# Reading a minibinder interface, mutation by mutation

A tyrosine on a loop stands out at this site on the target, a DUF6883 domain-containing protein from Cupriavidus. The starting binder, an 83-residue helical protein, surrounds it with several side chains.

Target sequence: MTLGGDKSSSVGFDTSNLESKLSGYLLVAAHPQNQTKANWFSQALGFDRSNWRDLASQLRFDPATAVATKTTQYGQTYEQVIPITGANGKTINTTFVFMKDNSGTVRFVTGIPTKK

Starting binder: DIFDYLEKSLDNLYKTAKEYRKYGKDKDALNLIRDFRKLLNKSVRLVFKGPNASEMVLWEIATRFDILKETFEIAKEEILKNQ

Modelled complex:
Amino acid sequence: MTLGGDKSSSVGFDTSNLESKLSGYLLVAAHPQNQTKANWFSQALGFDRSNWRDLASQLRFDPATAVATKTTQYGQTYEQVIPITGANGKTINTTFVFMKDNSGTVRFVTGIPTKK
Amino acid sequence: DIFDYLEKSLDNLYKTAKEYRKYGKDKDALNLIRDFRKLLNKSVRLVFKGPNASEMVLWEIATRFDILKETFEIAKEEILKNQ
């Protein structure tokens, strides 16, 4: 059973990296580079590595509303604001970073906490 | 501890720059070092303003590294594809 395919309304969004990016990095409070972000996702939205699929199912890339931020010779970085409903029932507009490579494939990069 | 985080961020910066140079991207490595050192210098000054300022700076540093790492993965794929 594939979970990422259900949210394929995003054009060109390759979801194959979501498990590793979410359960292996973004939502891992013990990770030395990501501890403060992971703490925010846990405290603000109730996400951790055990329920990463609940966050993953809400991630989408919509080229009509995504904001291009940085262009490099390797592709284009975008920010997408998504109303995320947390495991705690709160909904917070949360910014996520995607990168479109020169072939048009879009990958999830990371999430950006908001100020409390 | 924020100083420990900044020290580890510097280590990751130099490791990433080394990978860029390993794949012949010396100019990209130099630009990456310069841009990130400016952010880290700003971060040192903000550490002492309080926990909210420090936290937002840490989020920015982590975000910049996440983008940098993904940019490098794409660059590596393109180099390998052209071989």

That tyrosine is the target's Tyr74. The binder's third helix runs from it across the target's strands to a patch around Lys37 and Trp40. All structures and effects on binding here come from computation, not experiment. Each design mutates the parent, the best binder so far, and is compared with it.

## 1. Positions 9 and 65

How do leucines in place of Ser9 and Phe65 alter the way the binder recognises the target?

Result: Predicted recognition is unchanged.

Both original residues only graze the target's Gln33. Leu9 now rests against it while Leu65 loses touch, apparently an even trade. The starting binder remains the parent.

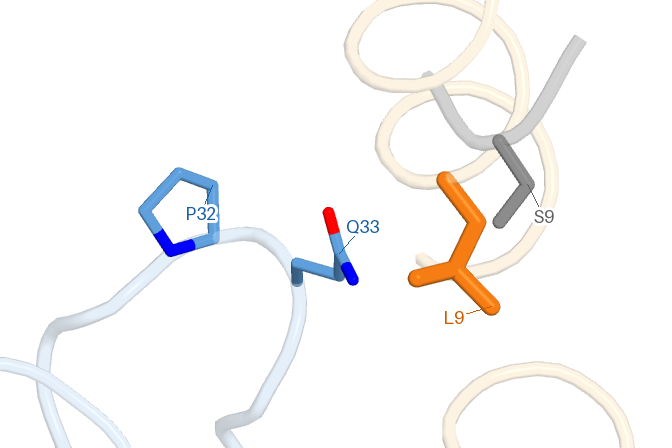
Leucine replacing Ser9 near target Pro32 and Gln33, with the old side chain gray, the new one orange and target residues blue. Here and below, any dashes link polar atoms that lie close in one sampled model; a bond that most other predictions lack is treated as absent in the text.

## 2. Positions 16 and 23

Is the variant with isoleucine in place of Thr16 and phenylalanine in place of Tyr23 a stronger binder?

Result: No, it is predicted to bind about as well.

Neither first-helix position holds a contact with the target before or after, so losing their hydroxyls probably matters little. The parent stays.

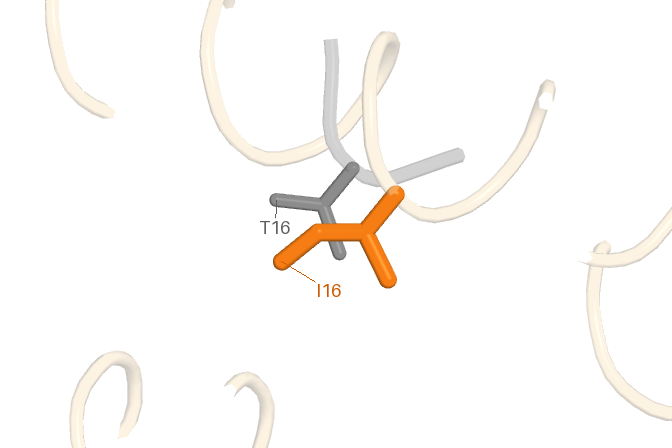
Isoleucine replacing Thr16, with no target residue close enough to draw.

## 3. Positions 55 and 66

What happens to predicted affinity with lysine in place of Glu55 and phenylalanine in place of Asp66?

Result: Predicted affinity holds steady.

Asp66 forms a salt bridge with target Lys37 and hydrogen bonds with target Tyr25 and Thr110. Phe66 instead lies against target Tyr25 and Asn34, and this packing may offset the polar losses. Position 55 stays off the target. Neither mutation is kept.

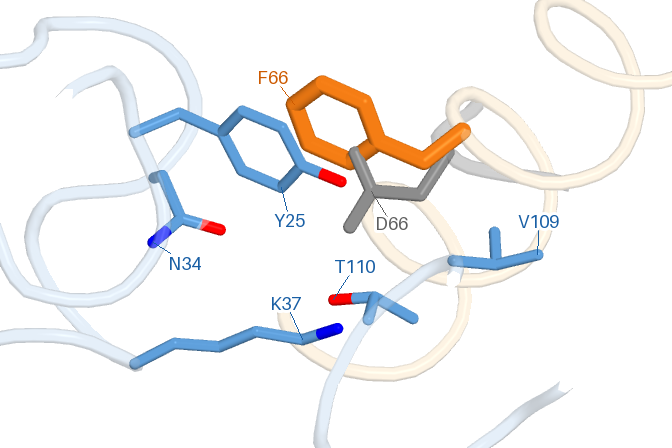
Phenylalanine replacing Asp66 among target Tyr25, Asn34, Lys37 and Thr110.

## 4. Positions 8 and 63

Is the interaction likely to be reinforced by aspartates in place of Lys8 and Thr63?

Result: No, it is predicted to be undermined.

Position 8 remains marginal. Asp63 turns threonine's hydrogen bond with target Lys37 into a salt bridge, but puts a charge against the target's hydrophobic Ile112. Shedding water from that carboxylate may cost more than the bridge returns. Both are dropped.

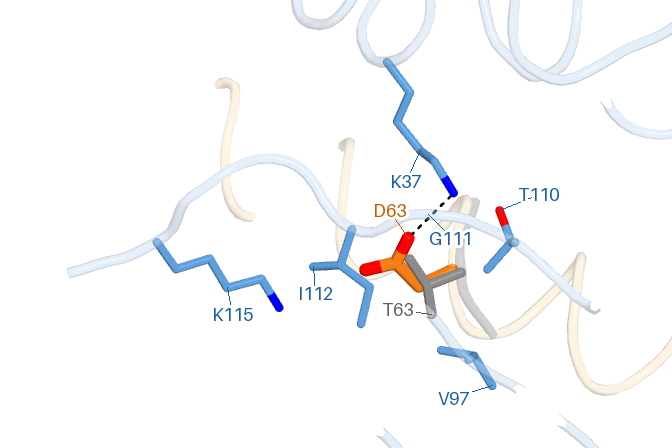
Aspartate replacing Thr63 near target Lys37 and Ile112.

## 5. Positions 25 and 66

What is the expected affinity change with tyrosines in place of Lys25 and Asp66?

Result: A large predicted decrease.

In the parent, Lys25 hydrogen-bonds to target Tyr74 and Asp66 pairs with target Lys37. The variant cannot be placed reliably on the target, so its contacts are unknown. Phe66 is tolerated in design 3, which argues against blaming an aromatic ring there alone. The parent stands.

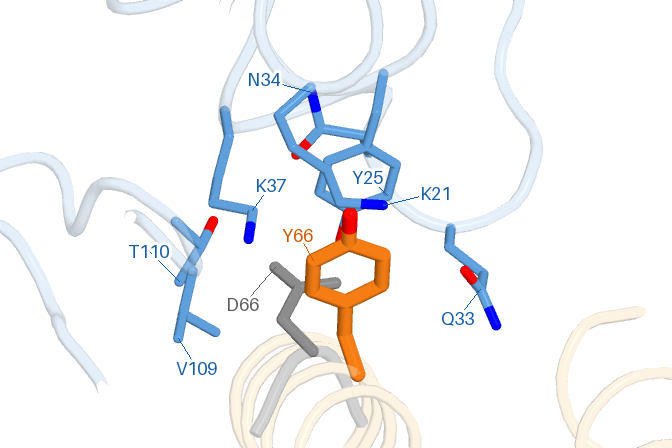
Tyrosine replacing Asp66, with target Tyr25, Lys37 and Thr110.

## 6. Positions 70 and 78

How do aspartate in place of Glu70 and arginine in place of Glu78 alter recognition?

Result: Modelled recognition stays much the same.

Glu70 bridges the target's Lys21 and Arg107; the shorter aspartate keeps Lys21 but misses Arg107. Arg78 exchanges a hydrogen bond to target Asn102 for packing on target Tyr74. The pairing with Arg107 seems dispensable here. Neither mutation is retained.

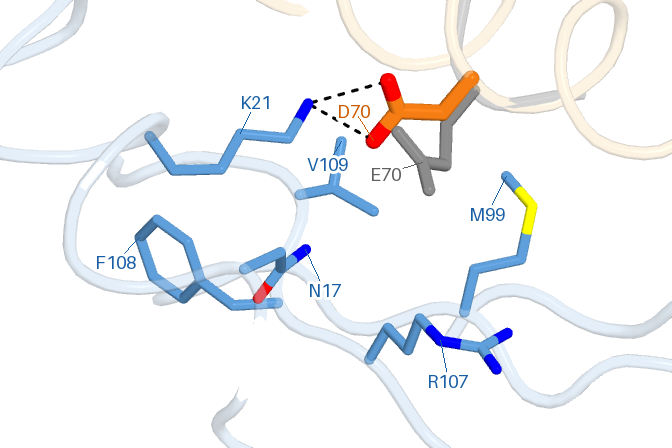
Aspartate replacing Glu70 near target Lys21, Met99, Arg107 and Val109.

## 7. Positions 39 and 78

Is the variant with phenylalanine in place of Leu39 and glutamine in place of Glu78 a stronger binder?

Result: Yes, it is predicted to be stronger.

Neutral Gln78 gives up the bond to target Asn102 and leans on target Tyr74, while the binder's Asp26 and Asp28 gain packing along that same loop. Phe39, like the leucine, has no lasting target contact but might adjust the helical bundle. Either mutation could be responsible. This becomes the parent.

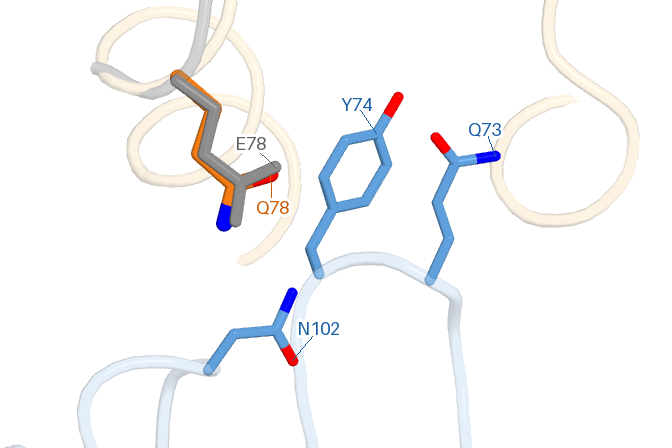
Glutamine replacing Glu78 near target Gln73, Tyr74 and Asn102.

## 8. Positions 55 and 62

Describe the change in predicted affinity with lysine in place of Glu55 and serine in place of Ala62.

Result: Predicted affinity holds steady.

In this parent Glu55 has a salt bridge to target Lys115, which the charge reversal removes, seemingly at little cost. Small Ser62 sits against target Lys37 as alanine does. The parent is unchanged.

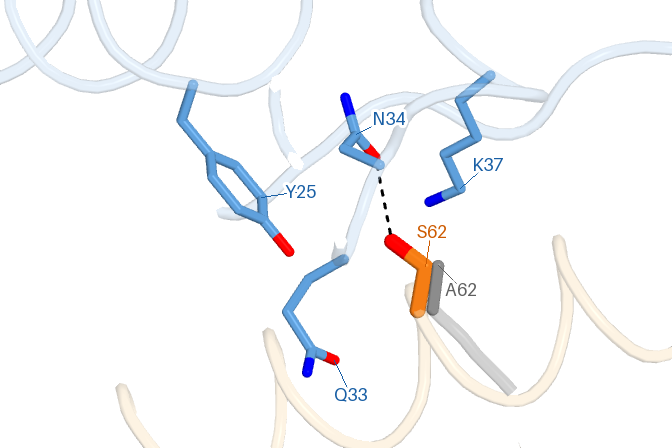
Serine replacing Ala62 near target Gln33, Asn34 and Lys37.

## 9. Positions 58 and 67

Is the interaction likely to be reinforced by glutamine in place of Leu58 and leucine in place of Ile67?

Result: No, the prediction leaves it as is.

Gln58 still touches target Thr36, and Leu67 preserves the hydrophobic contact with target Val97. Elsewhere, gains at target Gln33 may balance losses at target Arg107 and Tyr74. Neither mutation goes forward.

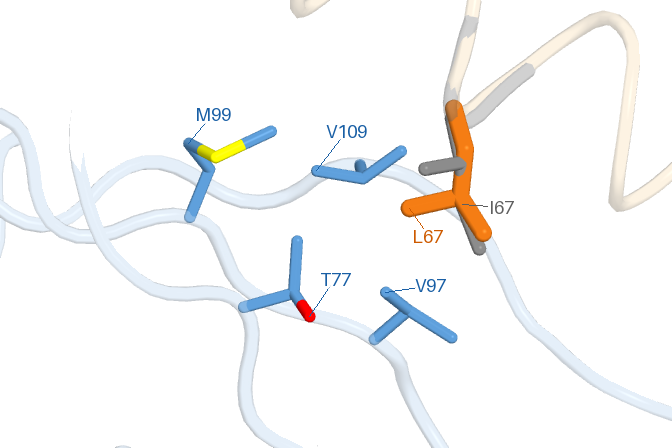
Leucine replacing Ile67 near target Thr77, Val97 and Met99.

## 10. Positions 12 and 78

What is the expected affinity change with threonine in place of Asn12 and tryptophan in place of Gln78?

Result: None to speak of is predicted.

Thr12 loses a faint contact with target Gln33. Trp78 lies on target Tyr74 as glutamine does, and its larger surface finds no new partner. The parent stays.

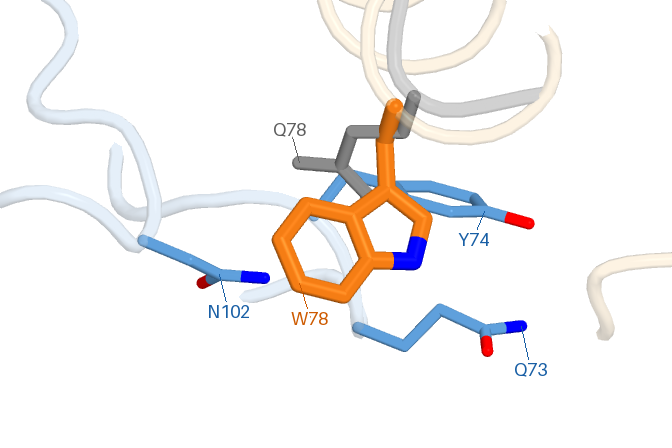
Tryptophan replacing Gln78 near target Gln73, Tyr74 and Asn102.

## 11. Positions 44 and 59

How do glutamate in place of Val44 and leucine in place of Trp59 alter recognition?

Result: Predicted recognition improves.

Leu59 keeps target Thr36, Lys37 and Pro113, but loses tryptophan's hydrogen bond to the Thr36 backbone and its reach to target Trp40, Thr114 and Lys115. Position 44 makes no stable contact either way. These local changes do not explain the gain, though the binder's Gly24 and Lys25 form new backbone hydrogen bonds to target Gln73 and Tyr74. This is the new parent.

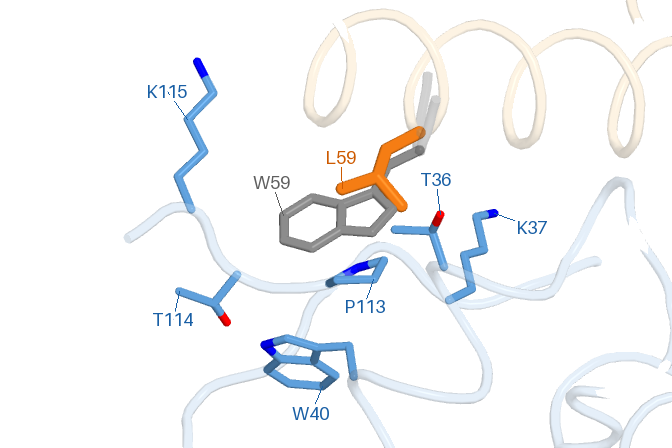
Leucine replacing Trp59 near target Thr36, Lys37, Trp40 and Pro113.

## 12. Positions 51 and 59

Is the variant with leucine in place of Pro51 and tryptophan in place of Leu59 a stronger binder?

Result: Yes, stronger in the model.

The restored indole hydrogen-bonds to target Thr36 and again reaches target Trp40 and Thr114. Leu51, in a loop, stays off the target as proline does. The first helix also engages: Glu7 pairs with target Lys70, Leu10 meets target Tyr74 and Asp11 bonds to target Gln73. With tryptophan back, the advantage over design 7 must come from Glu44, Leu51 or both. This design takes over as parent.

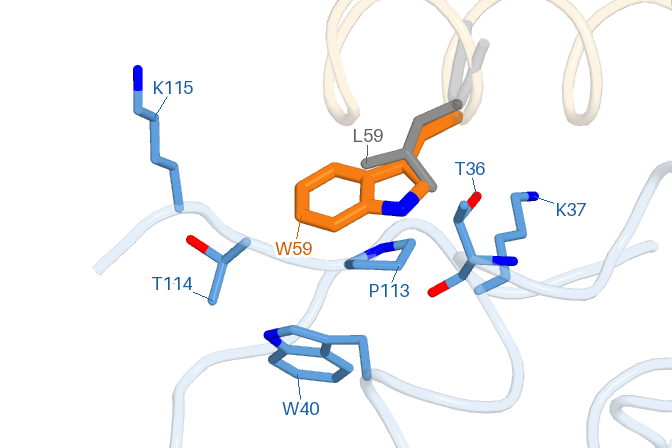
Tryptophan replacing Leu59 near target Thr36, Trp40, Pro113 and Thr114.

## 13. Positions 48 and 56

What happens to predicted affinity with tyrosine in place of Phe48 and asparagine in place of Met56?

Result: Predicted affinity falls.

Tyr48 loses phenylalanine's contact with target Gln33. Asn56 still meets target Lys115, but offers less nonpolar surface than methionine. The first helix's newly gained contacts also vanish, suggesting a shifted fit. Both mutations are discarded.

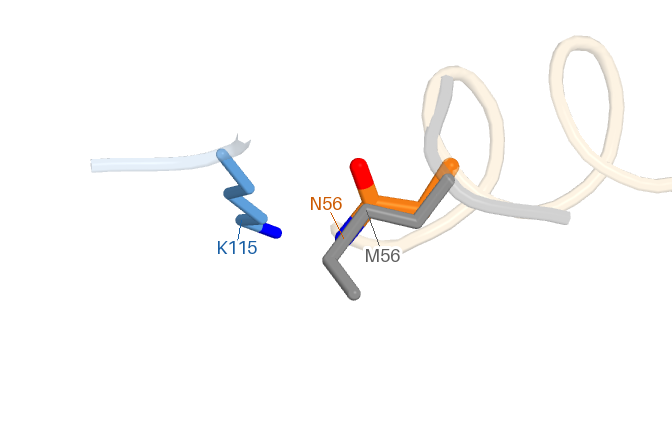
Asparagine replacing Met56 beside target Lys115.

## 14. Positions 59 and 75

Is the interaction likely to be reinforced by valine in place of Trp59 and tyrosine in place of Ala75?

Result: No, the model has it undermined.

Val59 cannot reach target Trp40 or bond to target Thr36. Tyr75 touches target Tyr74, as alanine does, but may crowd it, since the binder's Leu10 and Asp11 lose their hold there. Leu59 gives up similar contacts in design 11, so valine cannot simply be blamed. The parent stands.

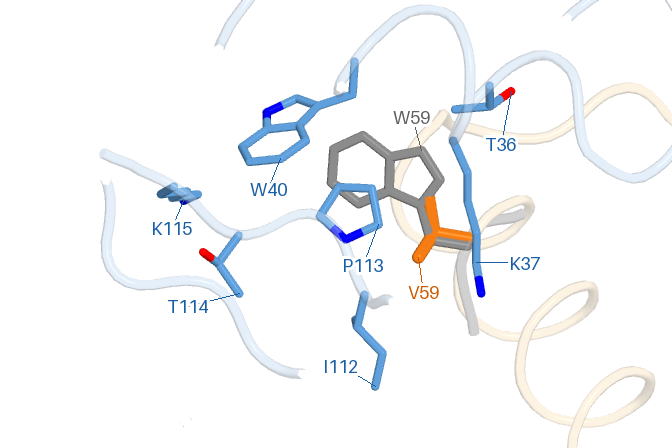
Valine replacing Trp59 near target Thr36, Lys37, Trp40 and Pro113.

## 15. Positions 44 and 62

What is the expected affinity change with valine in place of Glu44 and leucine in place of Ala62?

Result: A predicted decrease.

Glu44 rests against target Gln33 in this parent, and valine does not. Leu62 keeps target Lys37 and extends to Gln33, yet the first helix loses contacts with target Lys70, Gln73 and Tyr74. Either the reversion or the added bulk could displace it. Neither is kept.

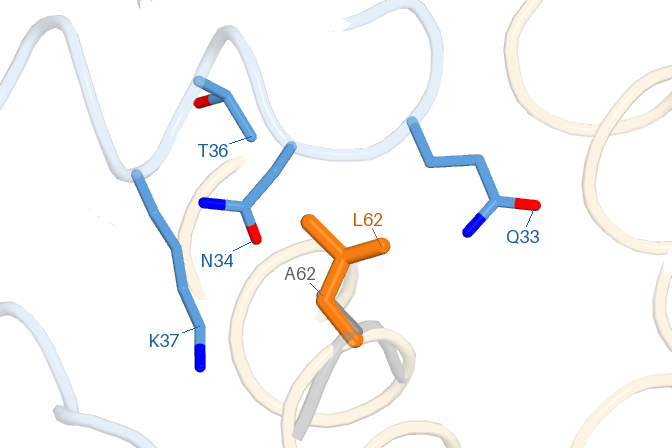
Leucine replacing Ala62 near target Gln33 and Lys37.

## 16. Positions 59 and 67

How do isoleucine in place of Trp59 and tyrosine in place of Ile67 alter recognition?

Result: Predicted recognition worsens.

Ile59 forfeits the indole's hydrogen bonding and its contact with target Trp40. Tyr67 leaves target Val97 for target Lys70 and Met99, while the binder's Glu7 loses its bridge to Lys70. The ring may suit this spot less well than an aliphatic side chain. The parent stays.

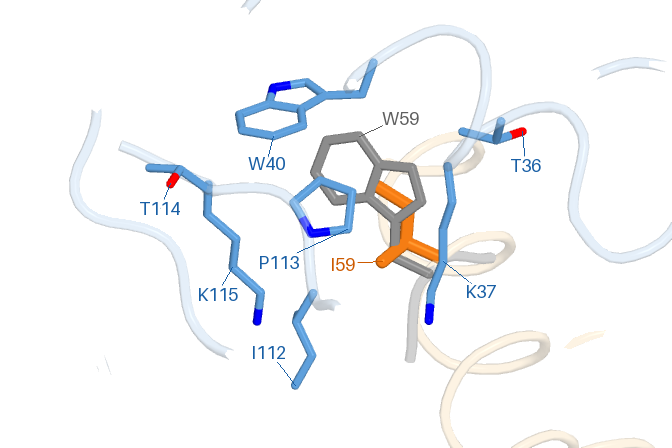
Isoleucine replacing Trp59 near target Thr36, Lys37, Trp40 and Pro113.

## 17. Positions 10 and 58

Is the variant with alanine in place of Leu10 and methionine in place of Leu58 a stronger binder?

Result: No, it is predicted to be weaker.

Ala10 is too short to reach target Tyr74, and the binder's Asp11 and Tyr14 also lose contacts with that loop. Position 58 only brushes target Thr36 either way, making the loss of Leu10 the likelier cause. Both are dropped.

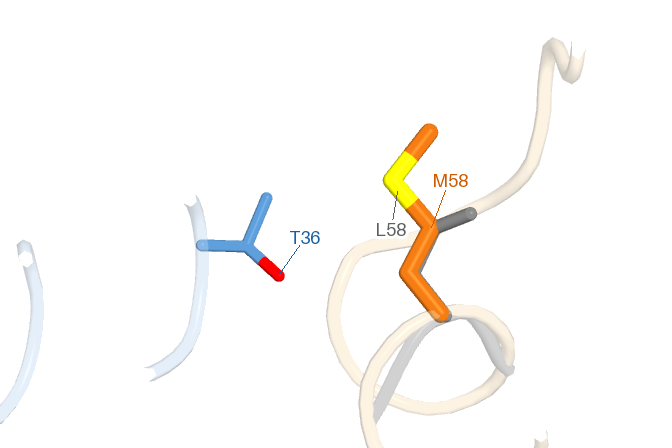
Methionine replacing Leu58 near target Thr36.

## 18. Positions 69 and 70

Describe the change in predicted affinity with arginine in place of Lys69 and aspartate in place of Glu70.

Result: Predicted affinity holds steady.

Position 69 remains positive and peripheral. As in design 6, Asp70 lets go of target Arg107 but keeps target Lys21, Met99 and Val109, which appears sufficient. The parent is retained.

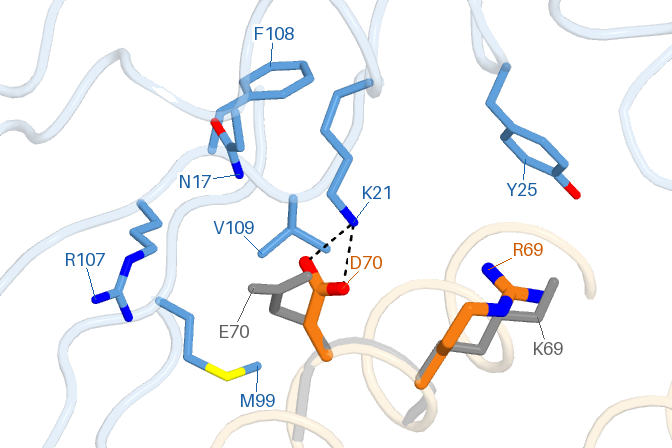
Aspartate replacing Glu70 and arginine replacing Lys69, near target Lys21, Tyr25 and Arg107.

## What does this target want from a binder?

Design 12 is the best overall, with a confidently modelled interface and far better predicted binding than the start. It carries Phe39, Glu44, Leu51 and Gln78, none tested alone.

Final binder: DIFDYLEKSLDNLYKTAKEYRKYGKDKDALNLIRDFRKFLNKSERLVFKGLNASEMVLWEIATRFDILKETFEIAKEQILKNQ

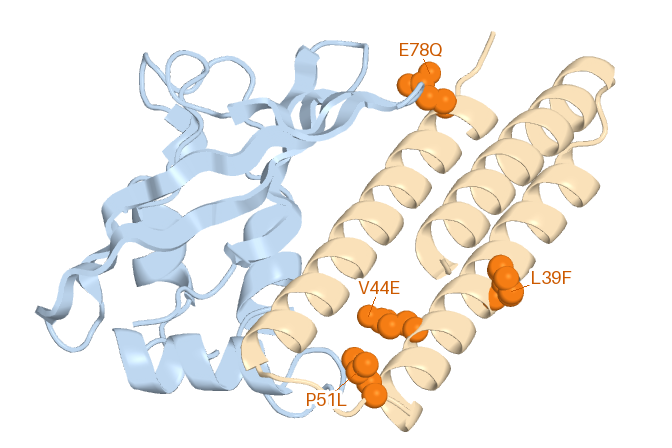
The final complex, with the target pale blue, the binder pale orange and side chains that differ from the start as orange spheres.

The predictions favor a third helix that matches the target's alternating nonpolar and positive patches. Trp59 spans target Thr36, Trp40 and Pro113, although leucine also features in an improved design. Position 62 appears to suit a small residue, 63 a neutral one such as threonine, and 67 isoleucine or leucine. Asp66 faces target Lys37, though phenylalanine is tolerated, and either acid at 70 pairs with target Lys21.

They also favor enclosing target Tyr74 with the binder's Leu10, Tyr14, Thr71, Ile74 and Ala75, supported by Asp11's hydrogen bonds and Glu7's bridge to target Lys70. Glu44 and Phe48 cover target Gln33.

The changes to avoid, each seen only alongside another mutation, are a charge at 63, extra bulk at 62, 67 or 75, valine or isoleucine at 59, alanine at 10, Tyr48 with Asn56, and above all tyrosines at both 25 and 66.